The target is a BNR/Asp-box repeat protein from Bacteroidota, or possibly one domain of it. The site spans strands and loops, where glutamates lie among leucine, threonine and serine side chains.

Target sequence: MSKMIHYGSEMLRINEEKGTIEYSTNGGRIWSSRYTGSSAGEFLDLCPYGDELLAVTTKGIYYSTNGGRTWSSRYTGSSTGEIESLKDNGSELLATTSKGLYYSKNAGRTWSKRS

The starting design is a helical minibinder of 74 residues: SYEQMRQRKIAELRALLQQLQQKEAALAQELARLLQQGDSPQNEKREVEIYIRSFKLRKEQRKVYRAIGALKAQ

The two are predicted to dock like this:
Amino acid sequence: MSKMIHYGSEMLRINEEKGTIEYSTNGGRIWSSRYTGSSAGEFLDLCPYGDELLAVTTKGIYYSTNGGRTWSSRYTGSSTGEIESLKDNGSELLATTSKGLYYSKNAGRTWSKRS
Amino acid sequence: SYEQMRQRKIAELRALLQQLQQKEAALAQELARLLQQGDSPQNEKREVEIYIRSFKLRKEQRKVYRAIGALKAQ
Repeated sequence: MSKMIHYGSEMLRINEEKGTIEYSTNGGRIWSSRYTGSSAGEFLDLCPYGDELLAVTTKGIYYSTNGGRTWSSRYTGSSTGEIESLKDNGSELLATTSKGLYYSKNAGRTWSKRS
Repeated sequence: SYEQMRQRKIAELRALLQQLQQKEAALAQELARLLQQGDSPQNEKREVEIYIRSFKLRKEQRKVYRAIGALKAQ
């Protein structure tokens, strides 16, 4: 249930009780804090995408270029509704939202409704 | 005791969380099956319904996770 991903030589996960990011360097045996800031809101999902790490938060979509250590906003618009998850399907980025399924062809900068 | 009441409440919330997770997993399995069947108007309608229900279930799970977190921080 908790979203956990492999990222480089690490594993990353969301601490669902705090909405923060944790990392492990030993296969998930020990987890340490990676990011506890609140300026991006609470973290809901993580999605590697190219050489960036994307996140869904309560404020929108954020990205990191340093393994989740710092985060910048990518999309905070409301046209999608509330976003819950992201998935890279190989050709585009898919988002599940309160208004249905959306896709992006530009790393989450703009979104179109699927079907 | 206060600690016993707190731990009992946490256990109740974890049981609720498990129930919500089971419902979401069932919807995810149905969605995977529908996507394998290809396009049809009936499947598309059910798929949208599943996305909406799954979104609501994940919001409820988030509330439960936060309640557990708050109790543990006391």

It meets the target mainly through its second helix. However plausible they look, the structures and binding effects here are all computed, not measured. Each mutant is built from and compared with the best design so far, called the reference, and substitutions are always in the binder.

Does pairing Phe55 to Lys with Lys72 to Tyr leave binding unchanged? Both sit on helix 2, where Phe55 rests against the target's Glu82, Glu84, Thr97 and Ser98, and Lys72 forms a salt bridge with its Glu17. No, predicted binding falls sharply. The mutant has no reliable placement on the target. Losing the nonpolar contact, the salt bridge or both could be responsible.

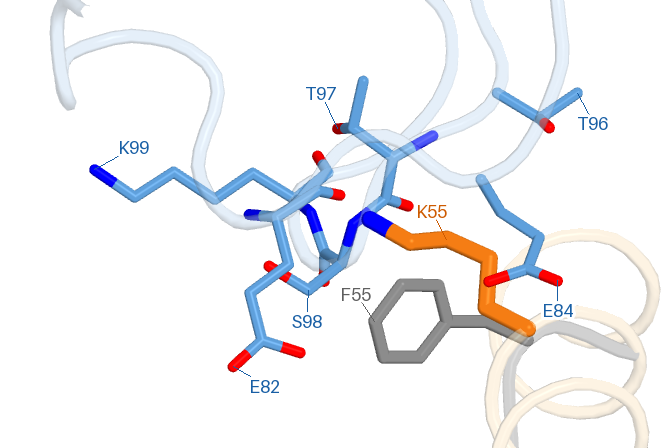
Phe55 to Lys is overlaid on the earlier pose near target Glu82, Glu84, Thr97 and Ser98, with the old side chain gray, the new one orange and target residues blue. These views use one predicted model apiece and draw its polar contacts as dashes; the text goes by what most predictions agree on, which may be fewer bonds.

Is complex formation favored or disfavored by Arg62 to Asn? This helix 2 arginine lies against the target's Leu44 and pairs with its Glu84. Strongly disfavored, the prediction says. No convincing bound arrangement emerges, perhaps because asparagine is too short to reach both the leucine and the glutamate.

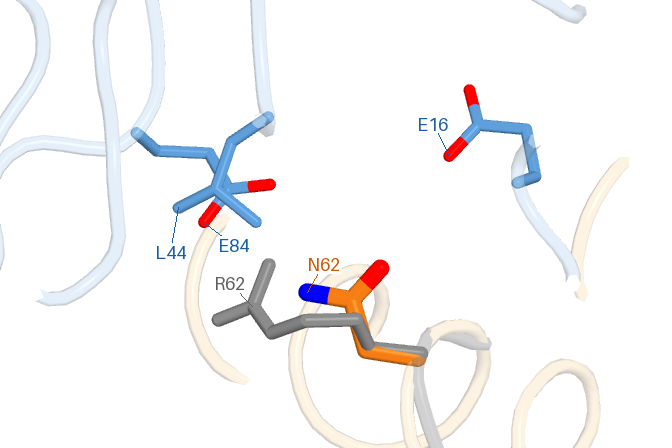
Arg62 to Asn is overlaid on the earlier pose beside target Glu16, Leu44 and Glu84.

What does Val48 to Asn do to binding? The valine, earlier in helix 2, has no lasting contact with the target. The substitution enhances predicted binding, and this mutant becomes the reference. Asn48 hydrogen bonds to the backbone of target Ser115, which a valine side chain cannot do. That may explain the gain, even though the binder's Arg58 loses its salt bridge to target Glu84.

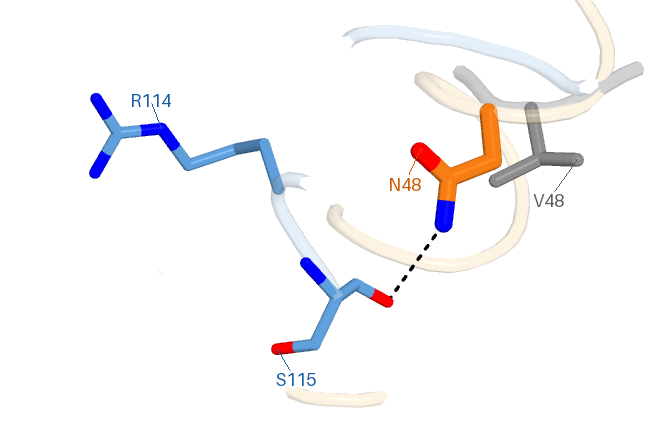
Val48 to Asn is shown with target Arg114 and Ser115.

What would you expect Ser54 to Ile plus Arg62 to His to do to binding strength? Ser54, on helix 2, makes no consistent contact, while Arg62 engages target Leu44 and Glu84. They are predicted to strengthen it, and both are carried forward. His62 stays against Leu44 and hydrogen bonds to target Glu16 and Glu84, and the binder's Ile52 gains contact with target Gly100. A ring with polar nitrogens plausibly suits a leucine flanked by acids. Ile54 has no regular partner but might steady the helix, so the credit cannot be assigned.

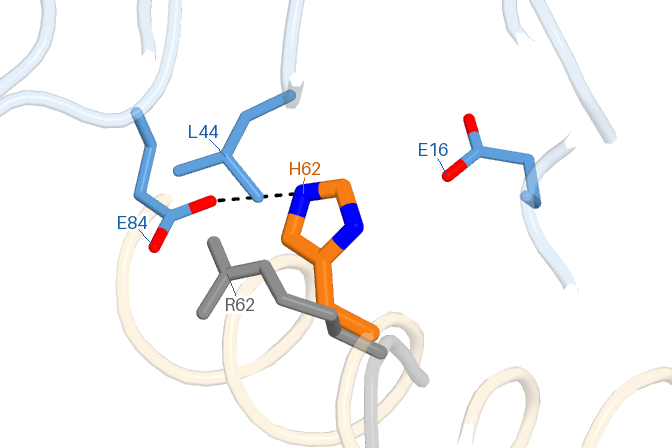
Arg62 to His is shown with target Glu16, Leu44 and Glu84.

How does a mutant with Ile52 to Leu and His62 to Arg fare against the reference? Ile52, on helix 2, touches target Lys99 and Gly100, and His62 meets target Glu16, Leu44 and Glu84. It is predicted to fare worse. Leu52 only grazes target Thr97, Ser98 and Gly100, while Arg62 keeps Leu44 and restores the Glu84 salt bridge. The binder's Arg58 also loses a hydrogen bond to target Ser85. Looser packing at 52 or the loss of histidine could account for the decline.

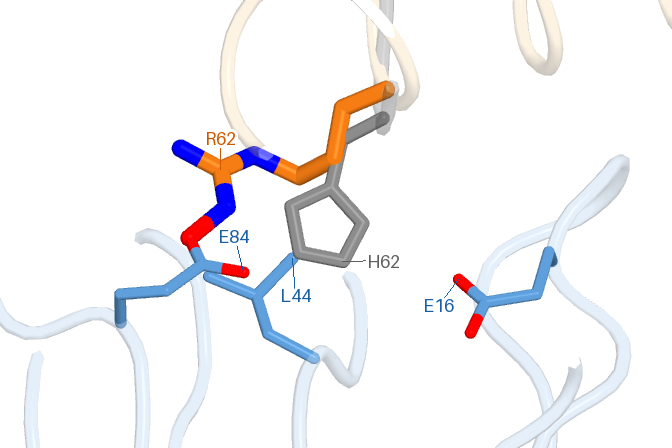
His62 to Arg appears beside target Glu16, Leu44 and Glu84.

Does Glu12 to Lys leave binding intact? Glu12 is on helix 1 and has no stable partner on the target. Yes, predicted binding is essentially untouched, and the reference stays. Lys12 finds no partner either, though the binder's Arg58 regains its salt bridge to target Glu84. The charge reversal is probably too far from the acidic site to matter.

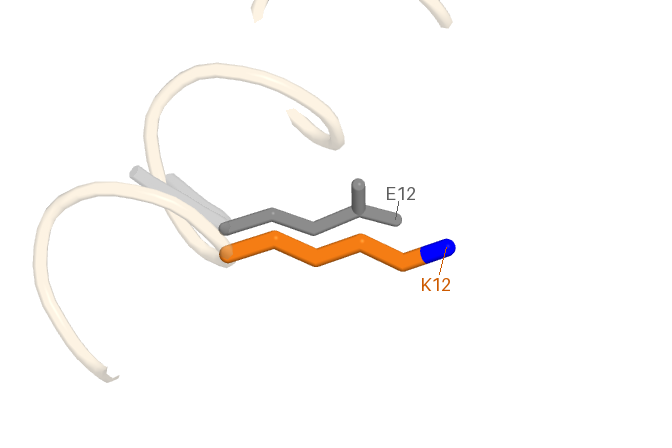
Glu12 to Lys is shown with no target residue close enough to draw.

Is binding unchanged by Arg66 to Leu? From helix 2, Arg66 hydrogen bonds to the backbone of target Glu16 and forms a salt bridge with target Glu42. No, computed binding goes down. Leu66 merely brushes target Glu16, Glu17, Lys18 and Glu42. Leucine can replace neither polar interaction, and added contact between the binder's Tyr51 and target Thr96 apparently fails to compensate.

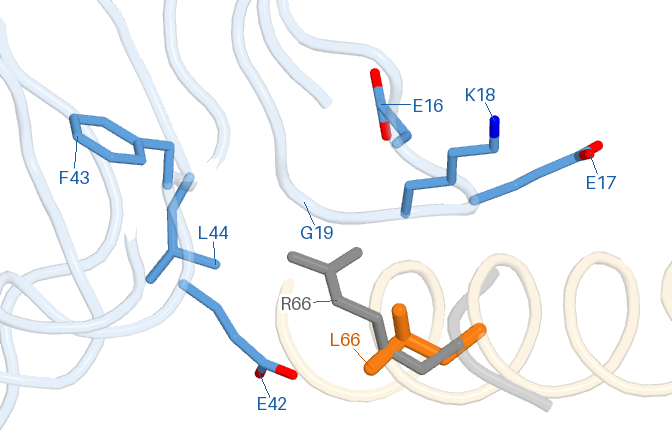
Arg66 to Leu is shown among target residues including Glu16, Glu17, Lys18 and Glu42.

Does Arg14 to Asn favor or disfavor the complex? This helix 1 arginine only just reaches target Glu17. Neither: predicted binding is about the same, and the substitution is not kept. Asn14 makes no sustained contact, while the binder's Lys72 settles against Glu17. The glancing arginine contact seems to contribute little.

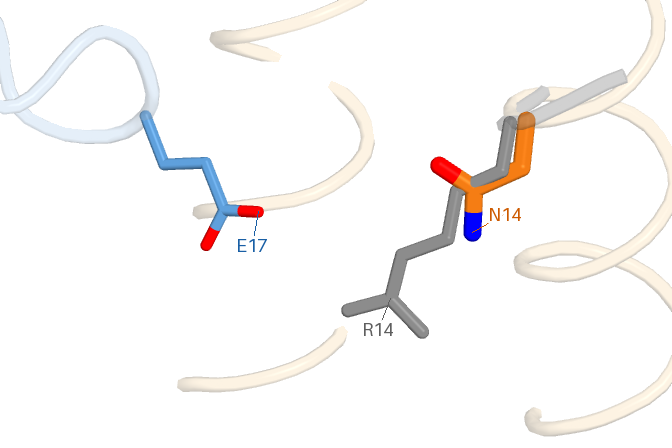
Arg14 to Asn is shown with target Glu17.

Can you explain what Gln21 to Met does to binding? Gln21, also on helix 1, lightly touches target Met1. It leaves modelled binding about unchanged, so the reference stands. Met21 gains no hold on the target, suggesting that a greasier side chain has little to work with at this edge.

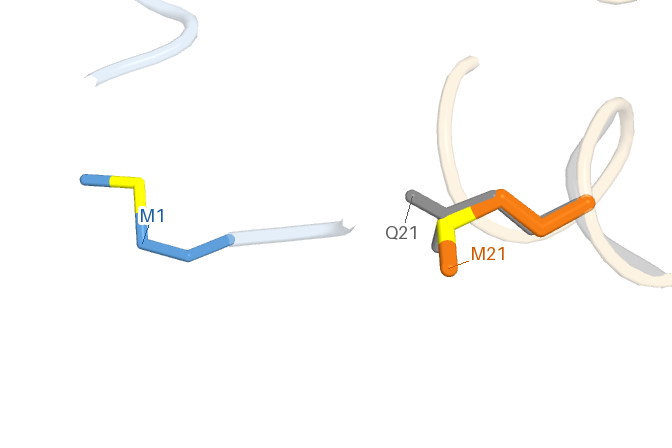
Gln21 to Met is shown with target Met1.

What, if anything, should Arg58 to Lys do to binding strength? Arg58, midway along helix 2, leans on target Glu84 and hydrogen bonds to target Ser85. Next to nothing, by the prediction, and arginine stays. Lys58 lies against both residues without the hydrogen bond, and the binder's Arg66 picks up contact with target Lys18. Either long, positive side chain seems adequate beside this glutamate.

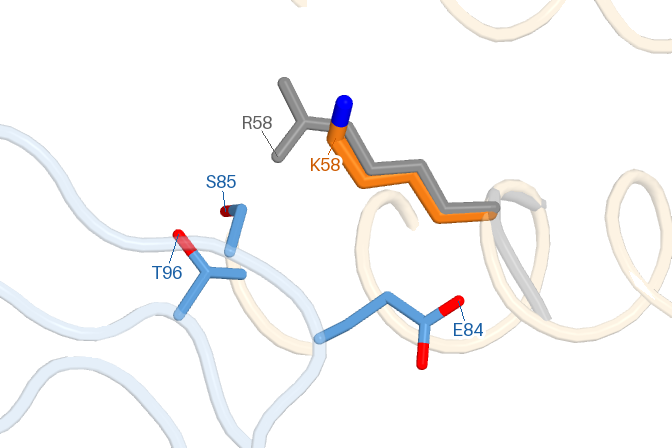
Arg58 to Lys appears with target Glu84, Ser85 and Thr96.

How does the Gly69 to Met mutant compare with the reference? Gly69, late in helix 2, makes only faint contact with target Glu17. It fares far worse in the prediction. No dependable pose is found, so contacts cannot show why. One possibility is that glycine lets the helix pass close to the target's loop, leaving no room for methionine.

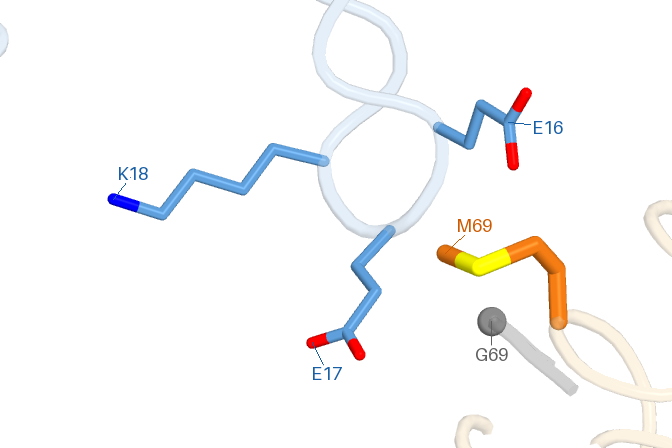
Gly69 to Met is shown with target Glu16, Glu17 and Lys18.

Do Tyr51 to Arg and Phe55 to Ile together leave binding intact? Tyr51 rests on target Leu101, and Phe55, a helical turn away, covers target Glu82, Glu84, Thr97 and Ser98. No, they impair predicted binding. Arg51 still reaches Leu101, but Ile55 keeps only Glu84 and Thr97. The binder's His62 gains contact with target Glu42 but loses its hydrogen bond to Glu16, and the links from Ile52 to target Gly100 and Arg58 to target Ser85 disappear. Poorer packing may be the cause, though neither substitution is tested alone.

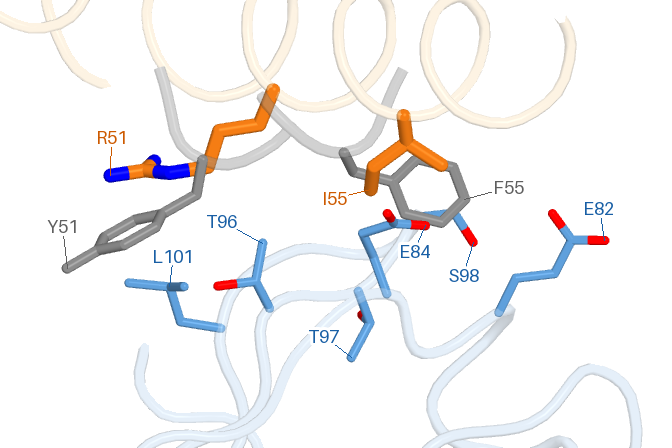
Tyr51 to Arg and Phe55 to Ile are shown with target residues including Glu84, Thr97 and Leu101.

Does combining Tyr51 to Leu with Phe55 to Trp leave binding unchanged? Again, the tyrosine starts on target Leu101 and the phenylalanine on target Glu82, Glu84, Thr97 and Ser98. No, binding is predicted to drop. Both new residues keep those partners, and Trp55 adds a hydrogen bond to the Glu82 backbone, while the binder's Ile52 loses target Gly100. These contacts do not clearly explain the drop. Tryptophan may be too bulky, or leucine a poor stand-in for the tyrosine ring.

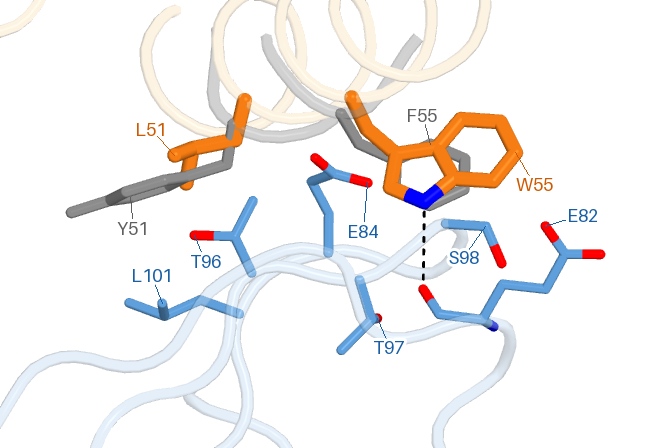
Tyr51 to Leu and Phe55 to Trp are shown with target residues including Glu82, Glu84 and Leu101.

Is the complex favored or disfavored by Ile52 to Gln with His62 to Arg? Ile52 sits against target Lys99 and Gly100, while His62 touches target Leu44 and hydrogen bonds to Glu16 and Glu84. Disfavored, as computed. Gln52 has no persistent contact, although Arg62 forms salt bridges with both glutamates, lies against Leu44 and hydrogen bonds to its backbone. Lost packing at 52 is a reasonable suspect, but removing histidine may also cost something.

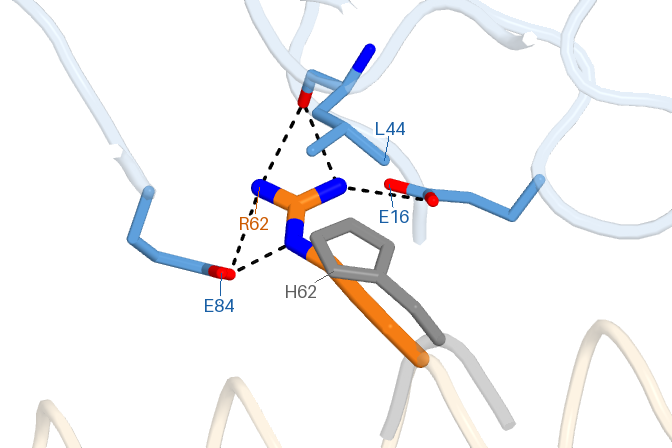
His62 to Arg is drawn with target Glu16, Leu44 and Glu84.

What does Phe55 to Val do to binding? The ring being replaced lies across target Glu82, Glu84, Thr97 and Ser98. It enhances predicted binding, and the mutant becomes the reference. Val55 gives up Glu82, keeps the others and adds target Thr96, which the binder's Tyr51 now touches too. Arg58 trades its hydrogen bond to target Ser85 for a salt bridge with Glu84, while Ile52 loses target Gly100 and His62 its hydrogen bond to target Glu16. A compact side chain may let the helix seat better. The similar isoleucine appeared in a poorer mutant, which could reflect its extra bulk or the accompanying Arg51.

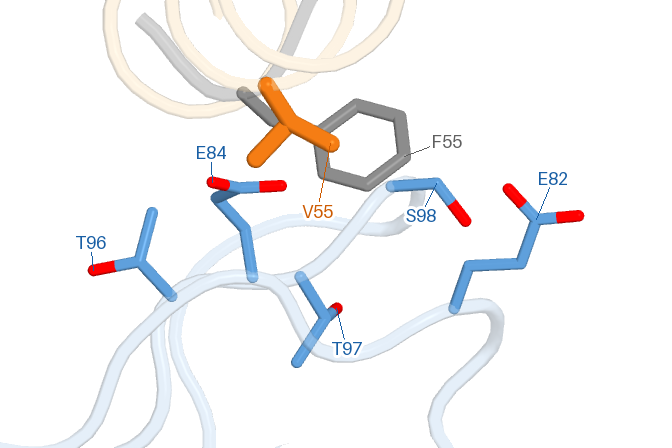
Phe55 to Val is shown with target Glu82, Glu84, Thr96, Thr97 and Ser98.

What would you expect from Gln42 to Ala? Gln42 lies near the start of helix 2, with no regular target contact. Essentially no change in predicted binding, and the reference is retained. Ala42 is also clear of the target, which probably explains the indifference.

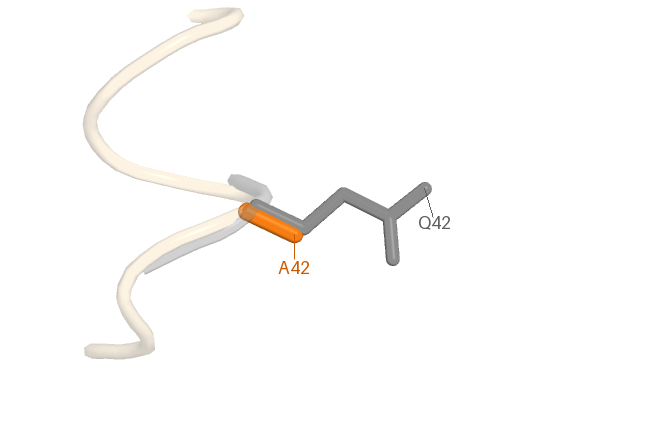
Gln42 to Ala is shown with no target residue near enough to include.

The best design overall carries Val48 to Asn, Ser54 to Ile, Phe55 to Val and Arg62 to His: SYEQMRQRKIAELRALLQQLQQKEAALAQELARLLQQGDSPQNEKRENEIYIRIVKLRKEQHKVYRAIGALKAQ

It is predicted to bind far better than the starting design, and its interface is modelled with confidence.

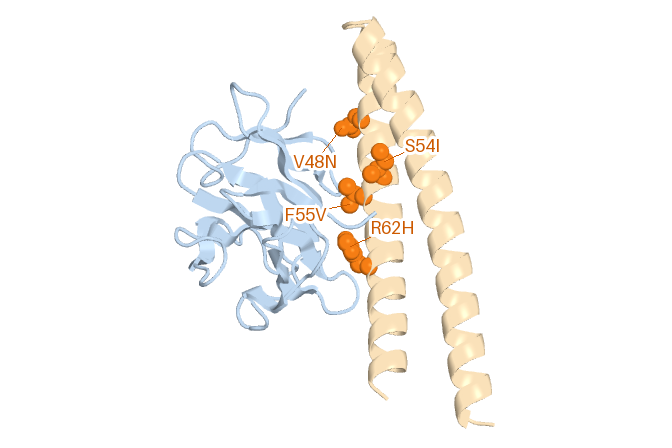
The final complex shows the target in pale blue and the binder in pale orange, with side chains that differ from the start as orange spheres.

For this target, the predictions favor a helix that offers snug packing along one stretch and partners for glutamates along the next. In the packing stretch, Tyr51 lies on target Thr96 and Leu101, Ile52 on target Lys99, and a small, branched Val55 on target Glu84 and Thr96 through Ser98. Just before them, position 48 benefits from a polar side chain, with asparagine hydrogen bonding to target Lys113 in the final model.

Along the acidic surface, the predictions favor arginine or lysine at 58, near target Glu84, and arginine at 66, for target Glu42 and the Glu16 backbone. Position 62 appears to need both contact with target Leu44 and a polar bond to Glu84. Histidine supplies these in the best design, though it is never compared with arginine in isolation. The binder's Lys59 and Lys72 pair with target Glu82 and Glu17 respectively, and its Tyr65 and Ile68 lie against the Glu17 loop, but their individual worth is untested.

The predictions argue against short asparagine at 62, nonpolar leucine at 66 and bulky methionine in place of Gly69. Replacing Tyr51 or Ile52 also looks risky, although that evidence comes only from paired substitutions. The substitutions tried at peripheral positions 12, 14, 21 and 42 offer no predicted gain.